A leucine on one helix, a turn away from an aspartate, gives a greasy foothold in an otherwise largely polar site. It belongs to our target, a DUF1090 domain-containing protein from Rouxiella. All structures and binding outcomes here are predictions, and experiments might disagree.

The target sequence: MKTTLATLLALPAIALATSAYASTPPQTCATKQQEIKQQLEYAHQHNNKEQIAGLQKALTESQEHCTESGLQADKQQKIAEKQEKVNERTRELKKAQATGDKDKIAKQQKKLDESLHELNEVSTR

The starting design, a 68-residue minibinder: SQELQQQIVQAYFQMKDEYRELGLPEEQKKAFDMMLEIMMLPEDSPEFHEKAQEFLALFRELQEEAAQ

In silico complex, binder last:
Amino acid sequence: MKTTLATLLALPAIALATSAYASTPPQTCATKQQEIKQQLEYAHQHNNKEQIAGLQKALTESQEHCTESGLQADKQQKIAEKQEKVNERTRELKKAQATGDKDKIAKQQKKLDESLHELNEVSTR
Amino acid sequence: SQELQQQIVQAYFQMKDEYRELGLPEEQKKAFDMMLEIMMLPEDSPEFHEKAQEFLALFRELQEEAAQ
């Protein structure tokens, strides 16, 4: 109890990156279009004509249609989808805990871990 | 809020291995179960905000006791 608990609880100080996570601003139409321009630069360096044409079309469509409210709505939709998966995995873990079967608990915990990672990825982009 | 949700998720990853490998004292077991219930609440709900702040205060108290 004592030694294991102290080790577990002491690690939160090392998780300073979590605070940086929380401060990340939303992606803007300008930054999204800059990302497309960077991909275009890479495609030009590799002389990939099909990729260049596709990226030029994507850039034009973004310039004509991208809105800040649309980007935020898309992000919120992805977050909601990943959150529902987390809820499902959490319910499955709770069911496995009730069985007392350690192998089932470990399997469901791994699935929950993966879904939380996915939620974090969409939340921080 | 998404910031508070991220703190709950971070707490999960910090607690999960200790929870699985050792018989936990009643306090830590209750905290982990509380955290699982919080993770299923809508992150923009008043209930999530209330319970998440209560949990994080408990988690910090446990960390302070362990650091003594």
């Amino acid at each position: 109890m004592k030694t294991t608990l102290a080790t577990l609880l002491a690690l939160p100080a090392i998780a300073l990156a979590t605070s940086a996570y929380a401060s990340t601003p939303p992606q803007t139409c300008a930054t999204k279009q800059q990302e497309i321009k960077q991909q275009l630069e890479y495609a030009h360096q590799h002389n990939n004509k099909e990729q260049i044409a596709g990226l030029q079309k994507a850039l034009t469509e973004s310039q004509e249609h991208c809105t800040e409210s649309g980007l935020q709505a898309d992000k919120q939709q992805k977050i909601a989808e990943k959150q529902e998966k987390v809820n499902e995995r959490t319910r499955e873990l709770k069911k496995a805990q009730a069985t007392g079967d350690k192998d089932k608990i470990a399997k469901q915990q791994k699935k929950l871990d993966e879904s939380l990672h996915e939620l974090n990825e969409v939340s921080t982009r | 809020s998404q910031e508070l949700q991220q703190q709950i998720v971070q707490a999960y990853f910090q607690m999960k291995d200790e929870y699985r490998e050792l018989g936990l004292p009643e306090e830590q077991k209750k905290a982990f179960d509380m955290m699982l219930e919080i993770m299923m609440l809508p992150e923009d709900s008043p209930e999530f905000h209330e319970k998440a702040q209560e949990f994080l205060a408990l988690f910090r108290e446990l960390q302070e006791e362990a650091a003594q």

The binder's first helix lays Val9, Tyr12 and Phe13 against that leucine, the target's Leu116, while its Lys16 pairs with the target's Asp113. Its second helix meets the target from Gln83 to Lys94. Each mutant is made from the best design so far, the incumbent, and compared with it.

## Mutant 1: position 33

The binder's Asp33, in helix 2, has no steady target contact. What would you anticipate from changing aspartate 33 to glutamine?

Predicted binding declines, and the starting design stays. The glutamine hydrogen-bonds to the target's Gln97, but perhaps that cannot repay losing a negative charge near the target's Lys94.

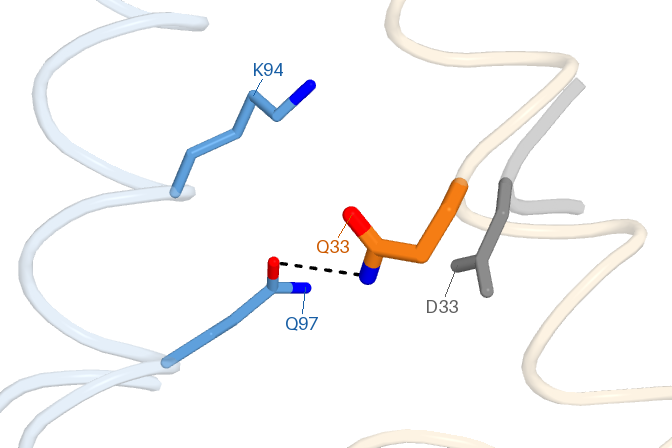
Aspartate 33 to glutamine near Lys94 and Gln97, with the old side chain gray, the new one orange and target residues blue. These views use one predicted model apiece and draw its polar contacts as dashes; the text follows the consensus of the predictions, so the two can differ.

## Mutant 2: position 39

The binder's Met39, in helix 2, rests against the target's Leu116 and makes a backbone hydrogen bond with its Gln83. Would you tag methionine 39 to leucine as better, worse or a tie?

Better, by prediction, and it becomes the incumbent. Both contacts persist, so they don't explain the gain. Leucine is less flexible and may cost less to hold in place.

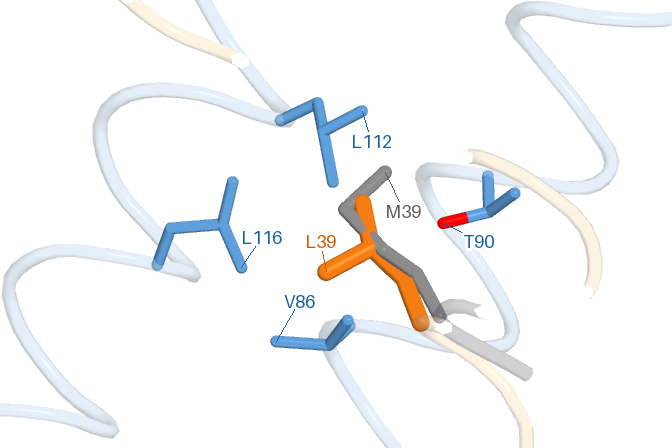
Methionine 39 to leucine, with the target's Val86, Thr90, Leu112 and Leu116.

## Mutant 3: positions 25 and 37

The binder's loop residue Pro25 grazes the target's Thr4, and its Glu37, in helix 2, forms a salt bridge with the target's Lys94. Do proline 25 to serine and glutamate 37 to aspartate together improve or worsen binding?

They improve predicted binding, and both are carried forward. Ser25 has no steady contact, while Asp37 keeps the bridge. The binder's Arg20 now lies against the target's Lys102 and Ile105, and its Gln6 bonds to the target's Asn120, though Leu39 leaves the target's Leu116. A looser loop might let the helices settle, but this mutant cannot apportion credit.

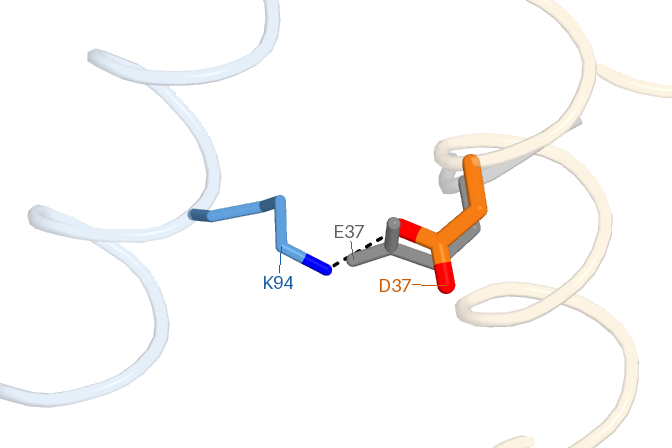
Glutamate 37 to aspartate beside the target's Lys94.

## Mutant 4: position 40

The binder's Met40, in helix 2, covers the target's Asn87 and Thr90, with a backbone hydrogen bond to Asn87. Does methionine 40 to alanine undermine the incumbent?

Yes, predicted binding falls sharply. Alanine retains only the Thr90 contact, and the binder shifts. A methyl group is probably too small to fill this space.

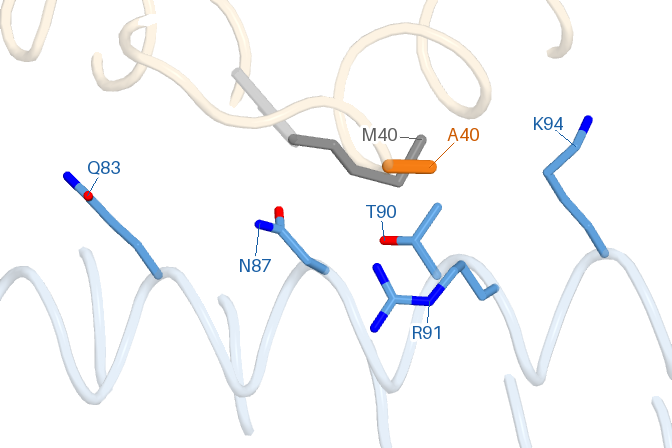
Methionine 40 to alanine amid the target's Asn87, Thr90 and Arg91.

## Mutant 5: position 32

The binder's Phe32, in helix 2, only brushes the target's Gln97. What outcome would you expect from phenylalanine 32 to histidine?

A large predicted decline. Histidine skims the target's Leu93, Gln97 and Gln109, the pose moves, and the binder's Tyr12 and Lys16 lose hydrogen bonds to Gln109. The more hydrophobic ring may have been bracing the binder's own helices.

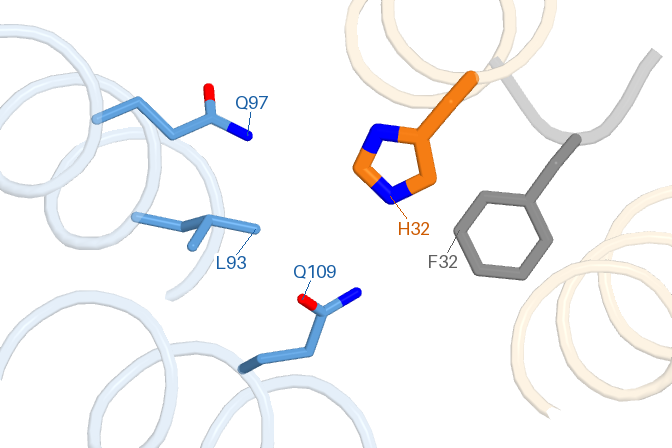
Phenylalanine 32 to histidine near the target's Leu93, Gln97 and Gln109.

## Mutant 6: positions 2 and 33

The binder's Gln2, starting helix 1, leans on the target's Ser123 and bonds to its backbone. In this incumbent, the binder's Asp33 hydrogen-bonds to the target's Gln97. Is glutamine 2 to glutamate with aspartate 33 to glutamine better, worse or level?

Far worse in the model. The binder moves, and Glu2, lacking an amide hydrogen to donate, merely grazes Ser123 and the target's Lys75, Gln76 and Ile79. Gln33 still bonds to Gln97. Either mutation could be responsible.

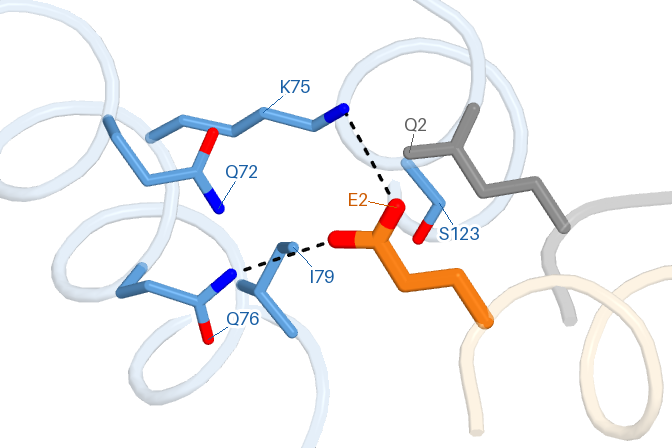
Glutamine 2 to glutamate, with the target's Lys75, Gln76, Ile79 and Ser123.

## Mutant 7: positions 20 and 43

The binder's Arg20, in helix 1, stretches across the target's Lys102, Ile105 and Ala106 and hydrogen-bonds to its Gln109. The binder's loop residue Glu43 has no steady partner. Do arginine 20 to tyrosine and glutamate 43 to methionine help or hurt?

Together they greatly weaken predicted binding. Tyr20 keeps only Ile105, and Met43 just reaches the target's Ile79. A rigid ring probably cannot copy arginine's long reach, although both mutations remain suspects.

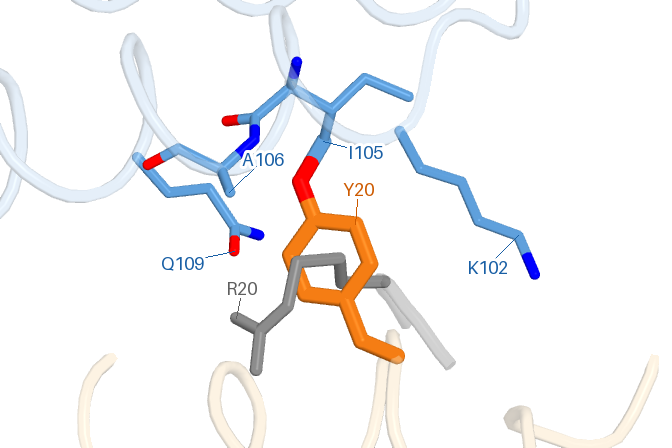
Arginine 20 to tyrosine, with the target's Lys102, Ile105, Ala106 and Gln109.

## Mutant 8: position 33

With the binder's Asp33 now bonded to the target's Gln97, does aspartate 33 to glutamine alone undercut the incumbent?

Yes, the computed loss is large. The Gln97 bond survives, but the pose changes and the binder's Gln2 and Gln6 release the target's Ser123 and Asn120. Aspartate's charge or shorter length seems to matter. This mutation could also account for mutant 6's decline.

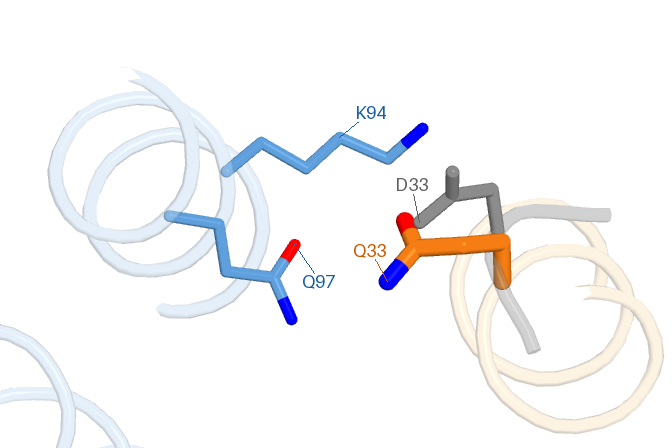
Aspartate 33 to glutamine beside the target's Lys94 and Gln97.

## Mutant 9: position 43

The binder's Glu43 sits in a loop without a lasting target contact. What would you anticipate from glutamate 43 to methionine alone?

Essentially no predicted change, so the incumbent stays. Methionine settles against the target's Leu119, but the binder shifts and its Gln2 loses the bond to the target's Ser123, perhaps an even trade. That points to Tyr20 as mutant 7's main problem.

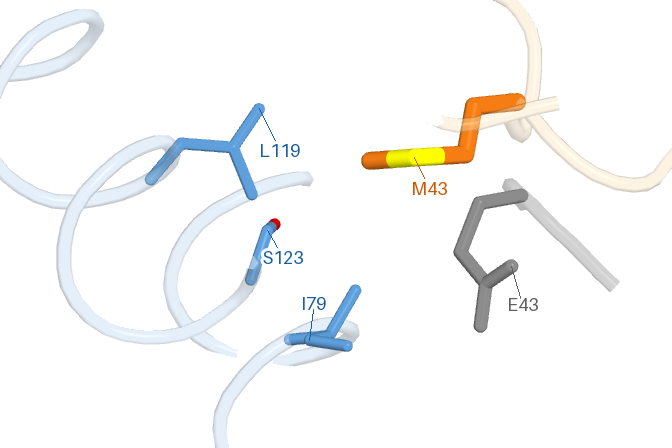
Glutamate 43 to methionine near the target's Ile79, Leu119 and Ser123.

## Mutant 10: positions 18 and 43

Neither the binder's Glu18, in helix 1, nor its Glu43 steadily touches the target. How would you tag glutamate 18 to leucine with glutamate 43 to methionine?

Much worse, as computed. Leu18 meets the target's Leu5 and Leu8, and Met43 brushes its Gln83, but the binder's Glu21 loses a salt bridge to the target's Lys102. Since Met43 alone is neutral, the leucine is the likelier cause, possibly by favoring contacts outside the main site.

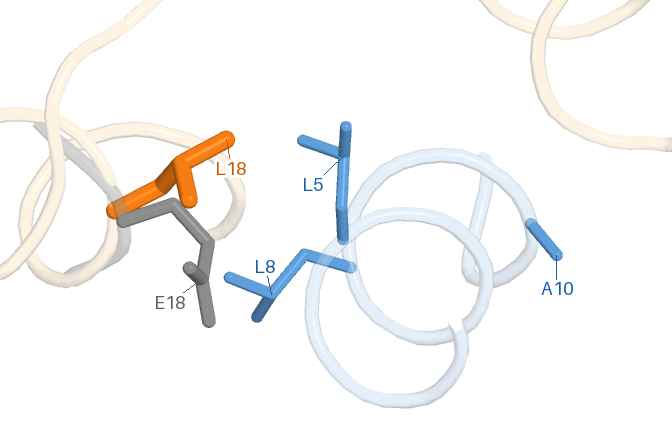
Glutamate 18 to leucine, with the target's Leu5, Leu8 and Ala10.

## Mutant 11: positions 33 and 40

The binder's Asp33 bonds to the target's Gln97, and its Met40 covers the target's Asn87 and Thr90. Does combining aspartate 33 to glutamine with methionine 40 to alanine improve or worsen binding?

It worsens predicted binding and is dropped. In a shifted pose, Gln33 hardly reaches Gln97 and Ala40 holds only Thr90. The decline is milder than for either mutation alone on this incumbent, which the contacts don't explain.

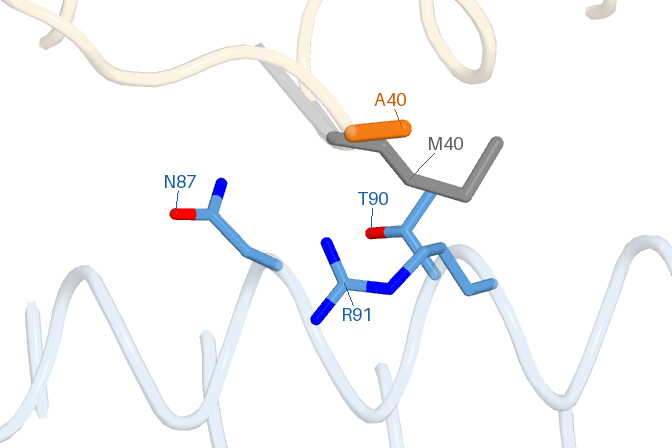
Methionine 40 to alanine by the target's Asn87, Thr90 and Arg91, with the old binder laid onto the new pose.

## Mutant 12: position 20

The binder's Arg20 spans the target's Lys102, Ile105, Ala106 and Gln109. Does arginine 20 to glutamate undermine the incumbent?

Yes, by a wide predicted margin. Glutamate finds no steady partner, despite Lys102's opposite charge, and the binder moves. As with tyrosine, arginine's length and hydrogen-bonding tip are probably what is missed.

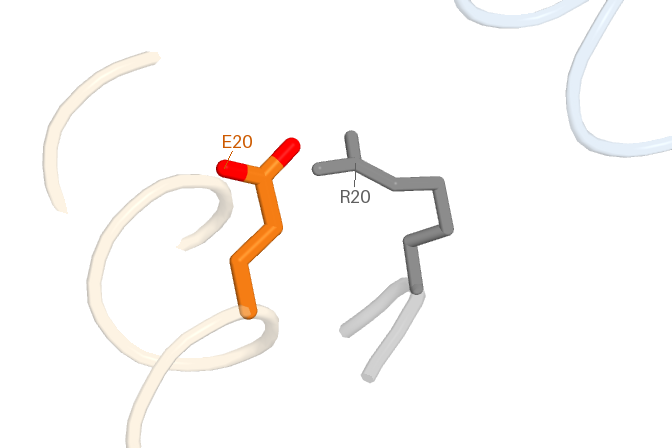
Arginine 20 to glutamate, with the old binder laid onto the new pose and no target residue close enough to draw.

## Mutant 13: position 37

The binder's Asp37 pairs with the target's Lys94. What would you expect from returning aspartate 37 to glutamate?

Predicted binding is about the same, and Asp37 stays. The salt bridge persists, presumably because flexible lysine accommodates either acid. Mutant 3's gain therefore more likely comes from Ser25.

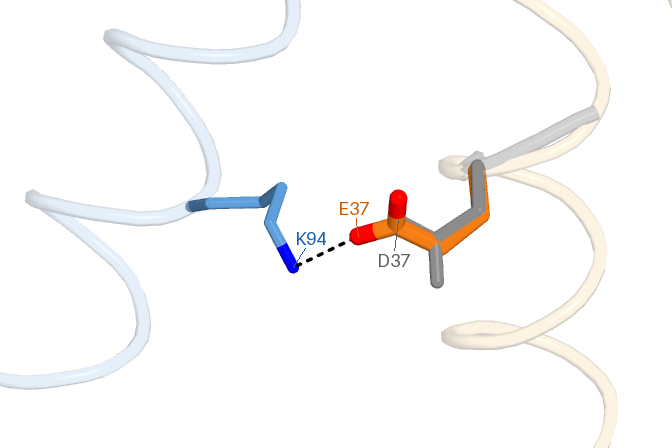
Aspartate 37 to glutamate beside the target's Lys94.

## Mutant 14: positions 5 and 40

The binder's Gln5, in helix 1, lightly touches the target's Gln83, Leu119 and Ser123, while its Met40 lies on the target's Asn87 and Thr90. Is glutamine 5 to methionine with methionine 40 to alanine better, worse or a tie?

Far worse, the model says. Met5 nestles against Leu119, but Ala40 scarcely reaches Asn87 or Thr90. The alanine alone is costly, and the new hydrophobic contact evidently fails to compensate.

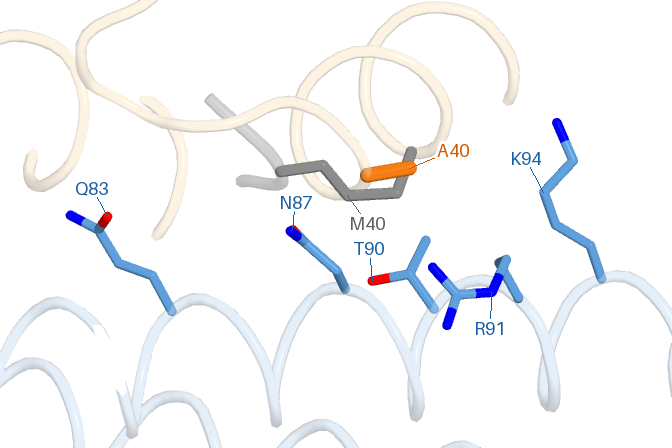
Methionine 40 to alanine, with the target's Gln83, Asn87, Thr90 and Lys94.

## Mutant 15: positions 10 and 43

The binder's Gln10, midway along helix 1, grazes the target's Ala15, and its Glu43 has no steady contact. Do glutamine 10 to proline and glutamate 43 to methionine strengthen or weaken binding?

They weaken it in the prediction. Met43 lies against the target's Gln83, Val86 and Leu119, and Pro10 brushes its Leu16, but the pose moves. Proline cannot donate a backbone hydrogen bond and probably disturbs the helix.

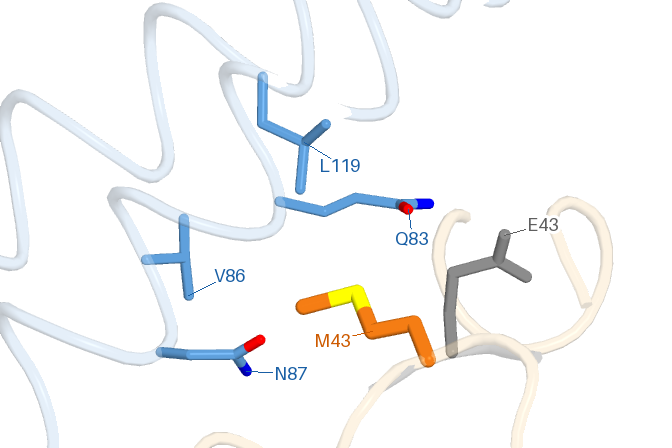
Glutamate 43 to methionine by the target's Gln83, Val86 and Leu119, with the old binder laid onto the new pose.

## Mutant 16: position 14

The binder's Gln14, in helix 1, has no lasting target partner. Does glutamine 14 to glutamate undermine the incumbent?

No, predicted binding keeps pace, and the incumbent stays. Glutamate touches the target's Leu8 in a shifted pose. This position probably lies too far from the main site for its charge to matter.

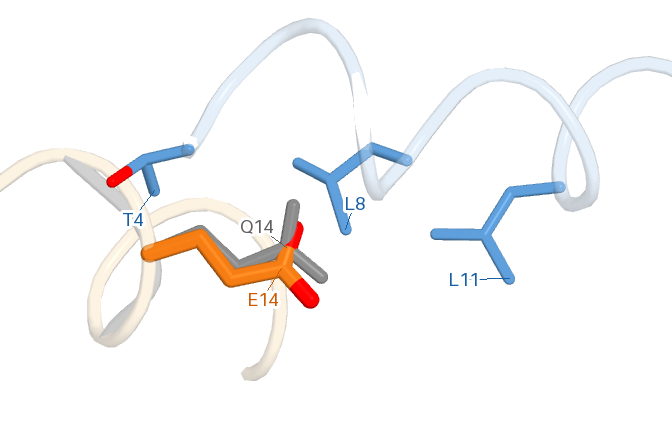
Glutamine 14 to glutamate near the target's Thr4, Leu8 and Leu11, with the old binder laid onto the new pose.

## What the target wants

The best design is mutant 3, carrying Ser25, Asp37 and Leu39. It is predicted to bind far better than the start, with a confidently modelled interface.

Its sequence: SQELQQQIVQAYFQMKDEYRELGLSEEQKKAFDMMLDILMLPEDSPEFHEKAQEFLALFRELQEEAAQ

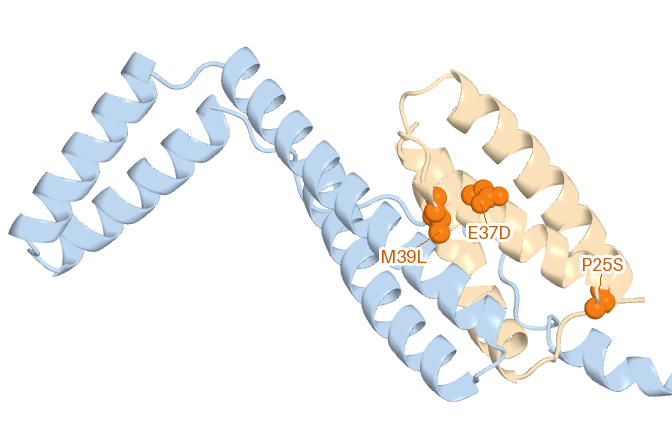
The final complex, with the target pale blue, the binder pale orange and the changed side chains as orange spheres.

The predictions favor a hydrophobic center with polar anchors around it. In helix 1, the binder's Val9 and Tyr12 cover the target's Leu116, Phe13 meets its His117, and Lys16 pairs with its Asp113. The binder's Gln2 and Gln6 bond to the target's Ser123 and Asn120. These positions are largely untested, whereas the mutants support a long arginine at binder position 20, reaching the target's Ile105 and Gln109.

In helix 2, the predictions favor phenylalanine at 32, aspartate at 33 facing the target's Gln97, and either acid at 37 for its Lys94. The binder's Leu36 covers the target's Thr90 and Leu93, leucine beats methionine at 39, and position 40 needs methionine's bulk over the target's Asn87 and Thr90. Serine appears preferable to proline in the loop at 25.

The predictions discourage shrinking the binder's Met40, replacing its Arg20, making position 32 more polar or putting proline inside helix 1. Extra hydrophobic contacts at the margins, from binder positions 5, 18 or 43, bring no predicted gain in the mutants tried.